# Editing a minibinder against a YgiT-type zinc finger protein

The target is a bacterial YgiT-type zinc finger domain-containing protein.

Target sequence: MQCEFCGGETKKRNVKRQHWFQRQLYIVENVEAEVCTECGERYFHAKTLDAVDALLLKQHAVKEKLCVEVVEFTKAAA

Starting minibinder: SRSRRRRRIRRLLRVLVREAADLLARFARAGDVERAVDRISNRLEDAFQRHGAREYIYIVDAFRRATTLEDLRAVLEEMRRLA

Predicted starting complex, target first:
């Protein structure tokens, strides 16, 4: 397809996606996307993202669990 | 150049506003505010990070705090003013 950002050609590739669903963060591997060969922008079809969401709603295999710290940055007084 | 970067970022914002509006409309019809938040915030965060527009990440945070369709529409209108 033609990239909406830069007009370049896209190629289909499987990518790793940081994916928020129902206020939880997942890393979903091997998600097909169109990736612009010029600027690197990624385009996911709605059907693909719907399938990811459906997978996450079901009991699914977990490849790995990562503990992720949420840290609030407070600037020191200058 | 800063001028070229500013034009490029405005183009990015215009594309993202259109996509966010489409997603909001789709999930408003479904009554699914949470799905709209997820889809819009995911799209914006990926794009802002990929294109070096991290100064706009606060918009992603605003979408993630939304709990109603009215909240989503307000953030979208704010985003439109930037584009």

Every structure and binding outcome here comes from computation rather than experiment.

## Step 1: R50D+R64Q+A66E

R50D+R64Q+A66E ranks far worse than the starting design. Originally, binder R50 in helix 2 lies against target E41 and R42, and R64 in helix 3 against target W20. The backbones of binder R64 and loop residue A66 hydrogen-bond to target R23. The variant cannot be placed reliably on the target. Losing two long arginine side chains may outweigh any attraction between aspartate and target R42.

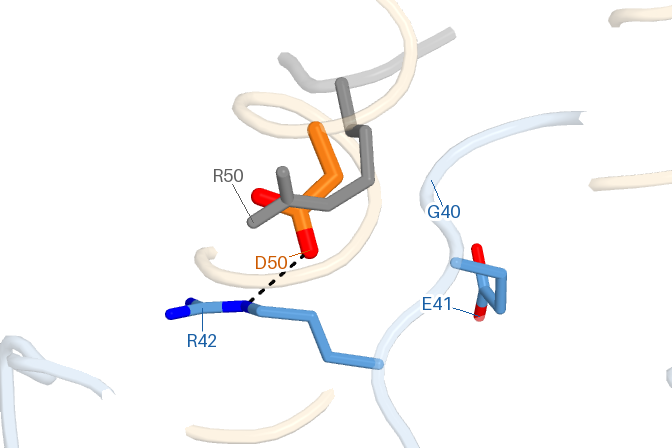
R50D beside target G40, E41 and R42, with the old side chain gray, the new one orange and target residues blue. Only one of the repeated predictions is pictured each time, with dashes for its possible hydrogen bonds; the text follows the consensus of the predictions, so the two can differ.

## Step 2: R43K+E45D+R50E

With R43K+E45D+R50E, predicted binding is greatly reduced. All three edits fall in helix 2, where binder R43 forms a salt bridge with target E41 and binder E45 only grazes target W20. No dependable complex emerges. Glutamate at position 50 could complement target R42, but it would also sit near the acidic E41, a possible source of repulsion.

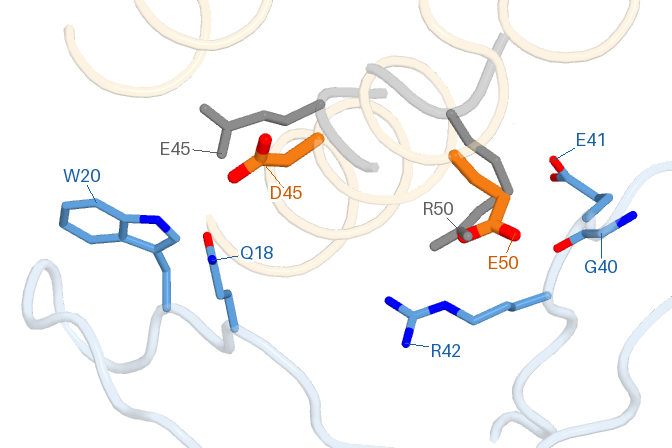
R50E and E45D with target Q18, W20, G40, E41 and R42.

## Step 3: E34L+T67D

E34L+T67D ranks worse than the starting design. Binder E34 in helix 2 rests against target Q22, while loop residue T67 has only marginal contact with target R23. Aspartate might attract that arginine, but the variant's placement is too uncertain to show a pairing. Leucine may be a poor match for this polar target loop.

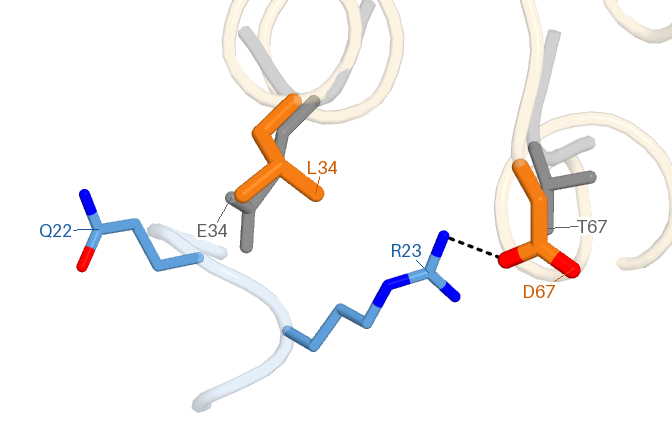
E34L and T67D near target Q22 and R23.

## Step 4: R43K+R50K

R43K+R50K is expected to reduce affinity sharply. Both binder arginines contact target E41 beforehand, and afterward the model finds no trustworthy binding arrangement. Lysine retains the positive charge but lacks arginine's flat guanidinium group and its spread of hydrogen-bond donors. Charge alone therefore seems insufficient at one or both positions.

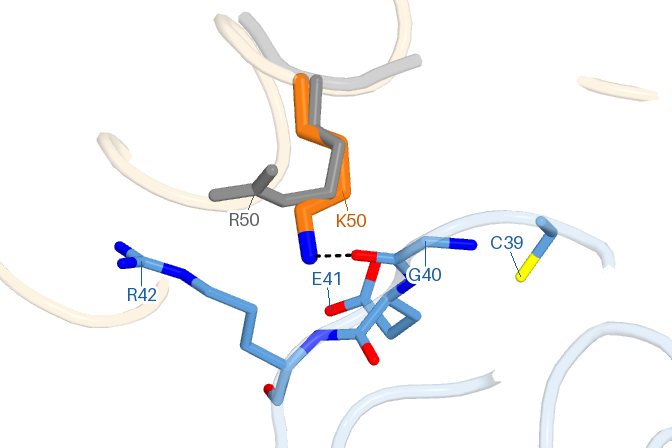
R50K beside target C39, G40, E41 and R42.

## Step 5: E45M+H51V

The pair E45M+H51V ranks far worse, leaving the starting design as the running best. Binder H51 in helix 2 touches target F5 and E41 and hydrogen-bonds to the latter, whereas binder E45 contributes little contact. The variant's geometry is unresolved. A valine side chain cannot make that hydrogen bond, which suggests a cause without excluding a cost from methionine.

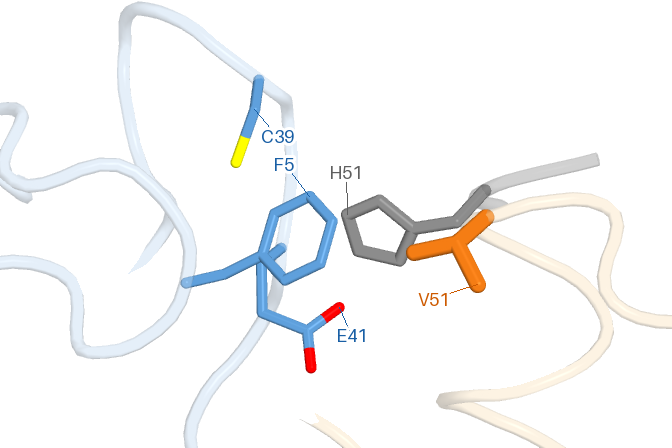
H51V with target F5, C39 and E41.

## Step 6: R2P+H51Q+A62K

With R2P+H51Q+A62K, predicted binding is greatly improved, and all three edits enter the running best. Binder Q51 keeps the contact with target F5 and the hydrogen bond to E41, though it no longer packs against E41. Positions 2 in helix 1 and 62 in helix 3 have no consistent target contact before or after.

Elsewhere, binder E34 gains a salt bridge with target R23, D38 a hydrogen bond to that residue's backbone, and N42 one to target R17. Flexible, polar glutamine may let helix 2 settle more favorably, but its contribution is not isolated.

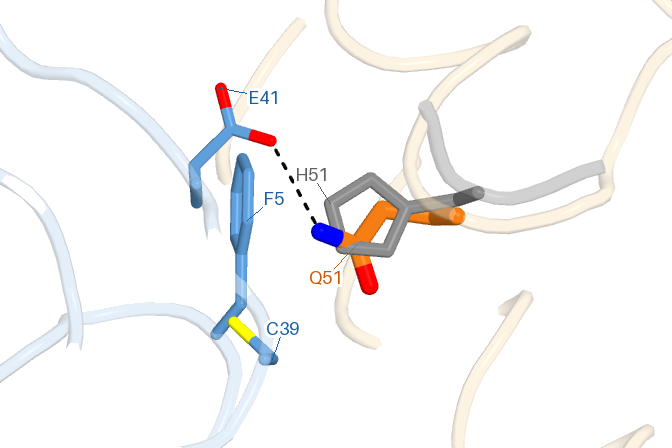
H51Q with target F5, C39 and E41.

## Step 7: E34K+R43E+R64Q

E34K+R43E+R64Q ranks far worse than the running best. Two edits reverse charges within salt bridges: binder E34 pairs with target R23, and binder R43 with target E41 while also touching F5. The third shortens the side chain against target W20. Turning attraction into repulsion is a plausible explanation, although no reliable structure is available to check it.

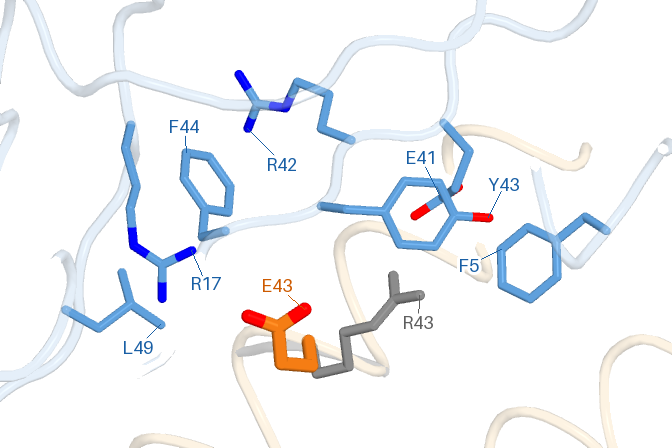
R43E, laid onto the earlier design's pose, among target residues including F5, R17, E41 and Y43.

## Step 8: L12M+N42M

L12M+N42M leaves predicted binding essentially unchanged and is not kept. In helix 1, binder M12 meets target F5 as leucine does. In helix 2, M42 lies against target Q18 and W20 but gives up asparagine's hydrogen bonds to R17 and the backbones of Q18 and W20. Binder R64 also loses its backbone bond to target R23. Nonpolar contact may offset these losses.

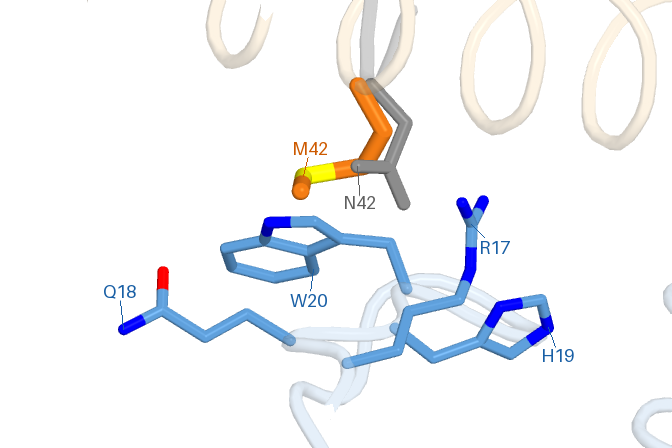
N42M beside target R17, Q18, H19 and W20.

## Step 9: L12I+R54G

L12I+R54G is expected to enhance affinity greatly, and both edits are carried forward. Binder I12 maintains contact with target F5, while position 54 in helix 3 has no regular partner as either residue. Binder R35 gains contact with target F21, and N42 with target H19, but hydrogen bonds from binder D38 to target R23 and from N42 to target R17 and Q18 disappear. These mixed changes do not readily explain so large a gain.

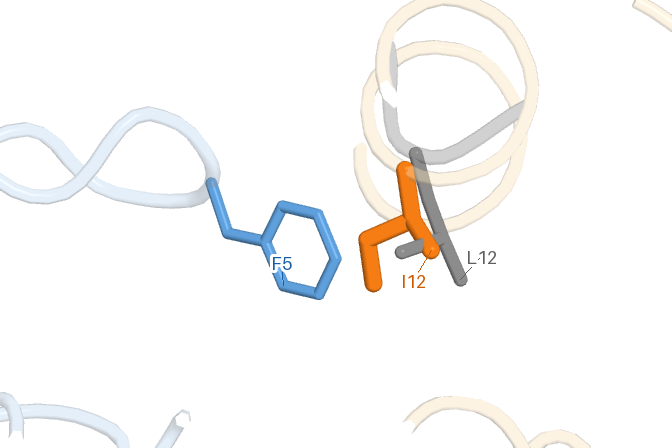
L12I next to target F5.

## Step 10: L16R+E19R

After L16R+E19R, the design ranks far worse. Both sites lie in helix 1, with binder L16 against target F5 and E19 near the similarly charged target E4. Arginine at 19 could relieve that repulsion, but the model cannot settle on a complex. Placing a charge at 16 may disrupt the nonpolar surroundings of the phenyl ring.

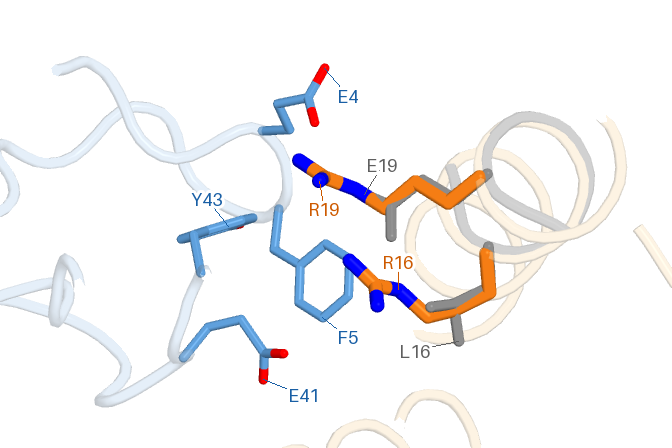
E19R and L16R, laid onto the earlier design's pose, with target E4, F5, E41 and Y43.

## Step 11: V15N+E19K

V15N+E19K reduces predicted binding. Binder V15 in helix 1 sits against target E4 and F5. Asparagine keeps the F5 contact and hydrogen-bonds to E4, while binder K19 turns repulsion with E4 into a salt bridge. Binder A66 also gains a backbone bond to target R23. However, binder R11 and R18 lose their bonds to E4, and R35 leaves target F21. The new partners for E4 may simply displace the old ones.

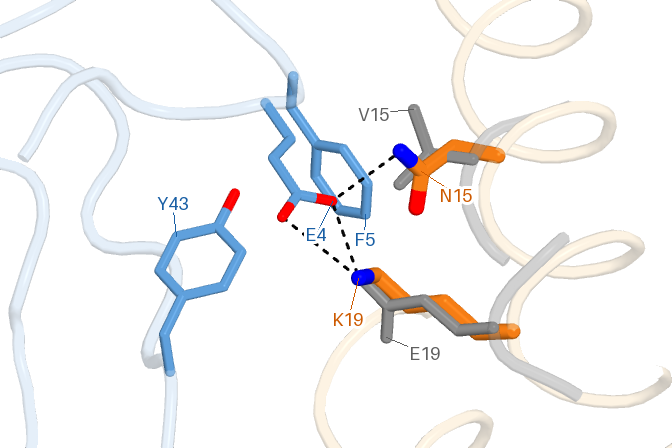
V15N and E19K with target E4, F5 and Y43.

## Step 12: N42L+E45L+Q51R

N42L+E45L+Q51R ranks far worse than the running best. Binder L42 still touches target W20 but loses the hydrogen bond to its backbone and the contact with H19, and L45 finds no lasting partner. Binder R51 reaches target F5, C39 and E41, forming a salt bridge with the last. Meanwhile, binder R11 loses its bond to the F5 backbone, and R35 and D38 lose contact with target F21. These scattered losses may outweigh the new salt bridge.

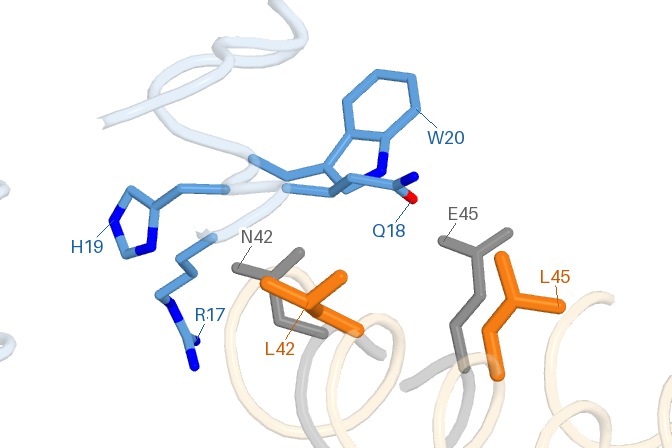
N42L and E45L beside target R17, Q18, H19 and W20.

## Step 13: E34M+Q49E

E34M+Q49E is expected to reduce affinity. In the running best, binder E34 only brushes target Q22 and R23, and methionine brushes Q22 alone. Binder position 49 in helix 2 makes no sustained contact either way. Binder R35 loses target F21 and N42 loses target H19, so the cost may be indirect.

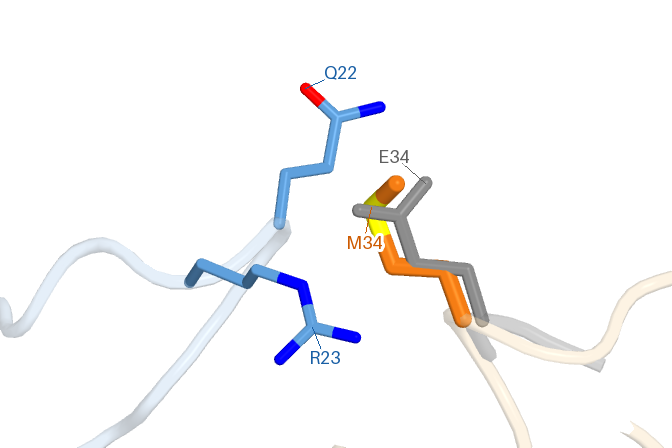
E34M near target Q22 and R23.

## Step 14: E19K+R50H

For E19K+R50H, predicted binding is greatly reduced. Binder K19 again pairs with target E4, and H50 stays against target R42 without the like-charge repulsion. Binder A66 gains a backbone bond to target R23, but binder V15, R35 and N42 lose contact with target E4, F21 and H19, respectively. Better local charge matching apparently comes at the expense of the wider fit.

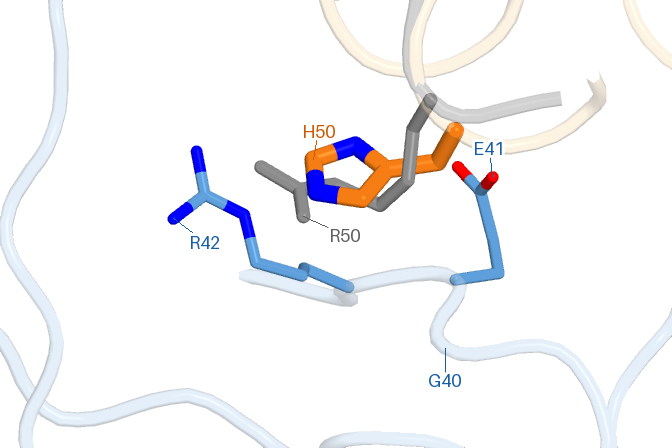
R50H beside target G40, E41 and R42.

## Step 15: A30E+L69F

A30E+L69F ranks better, and both edits join the running best. Neither position 30 in helix 1 nor 69 in helix 4 consistently meets the target, before or after. Binder D38 regains its hydrogen bond to the target R23 backbone, and N42 its bonds to target R17 and the Q18 backbone, while losing contact with H19. An effect through the binder's fold is possible, but the contacts do not establish a cause.

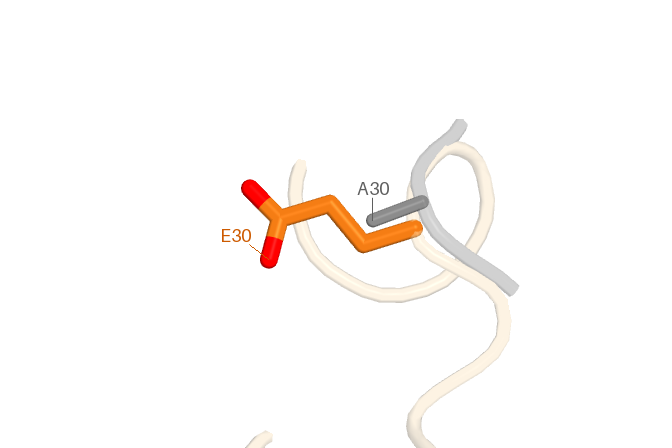
A30E, with no target residue close enough to be drawn.

## Step 16: E34M+A47V

With E34M+A47V, the design ranks worse. Binder M34 touches target R23 but cannot keep glutamate's salt bridge. In helix 2, V47 meets target F5 as alanine does. Binder R43 gains contacts with target R42 and Y43, yet R11 loses its bond to F5, L16 its contact with F5, and D38 its bond to R23. The bulkier valine may crowd F5, though the lost salt bridge could also matter.

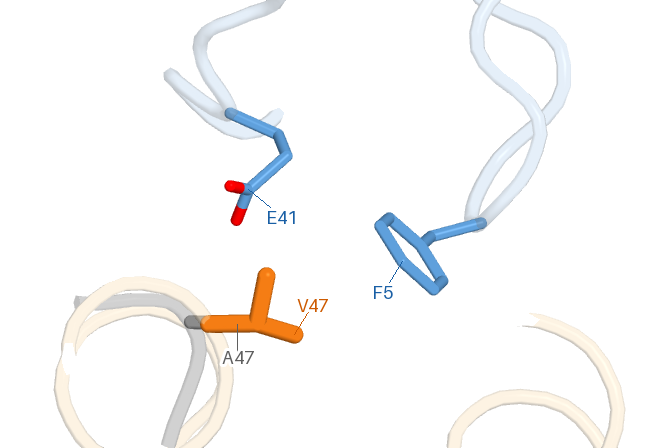
A47V with target F5 and E41.

## Step 17: D22E+E70D

D22E+E70D makes no appreciable difference to predicted binding and is not retained. Binder positions 22 in helix 1 and 70 in helix 4 lack persistent target contacts in both designs. Each edit also preserves charge, consistent with the neutral outcome.

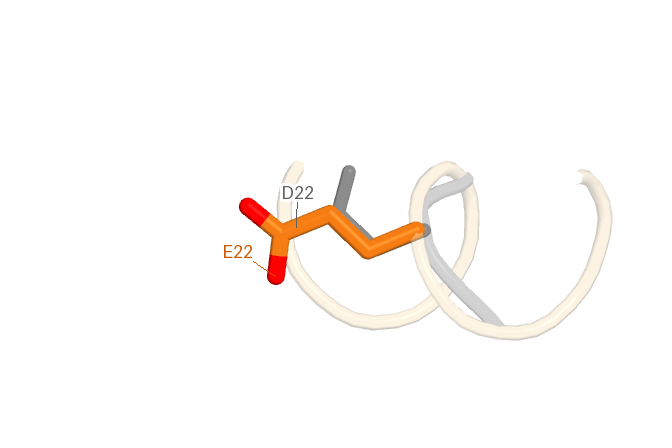
D22E, with no target residue near enough to appear.

## The final design: R2P+L12I+A30E+H51Q+R54G+A62K+L69F

The overall best combines the edits of steps 6, 9 and 15. It ranks far better than the start, and its interface is predicted with confidence.

Final sequence: SPSRRRRRIRRILRVLVREAADLLARFAREGDVERAVDRISNRLEDAFQRQGAGEYIYIVDKFRRATTFEDLRAVLEEMRRLA

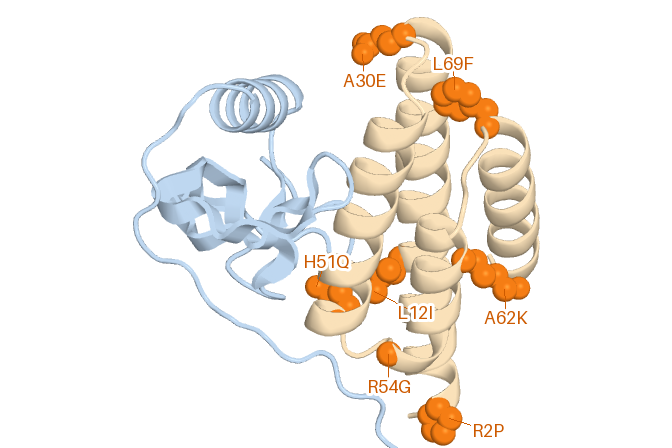
The final complex, with the target pale blue, the binder pale orange and side chains that differ from the start as orange spheres.

## What the target wants from a binder

The predictions favor a nonpolar setting for target F5, supplied by binder I12, V15, L16 and a small A47. Beside it, binder R11 bonds to the F5 backbone and R18 pairs with target E4. Around target E41 and R42, they favor binder arginines at 43 and 50 and a neutral hydrogen-bonding glutamine at 51, with D46 pairing with R42.

Along target R17 to R23, the favored design uses acidic E34 and D38, hydrogen-bonding N42, and R64 against W20. Methionine at 42 is tolerated alongside L12M. Binder R26, R35 and R39 complement target D50 and D53, although no edit tests them.

The predictions disfavor variants that replace binder E34, R43, R50 or R64, put a charge at 16, or reverse the charge at 19. Because every step combines edits, these preferences remain inferences. In these models, a new salt bridge is no assurance of a better rank when contacts elsewhere are lost.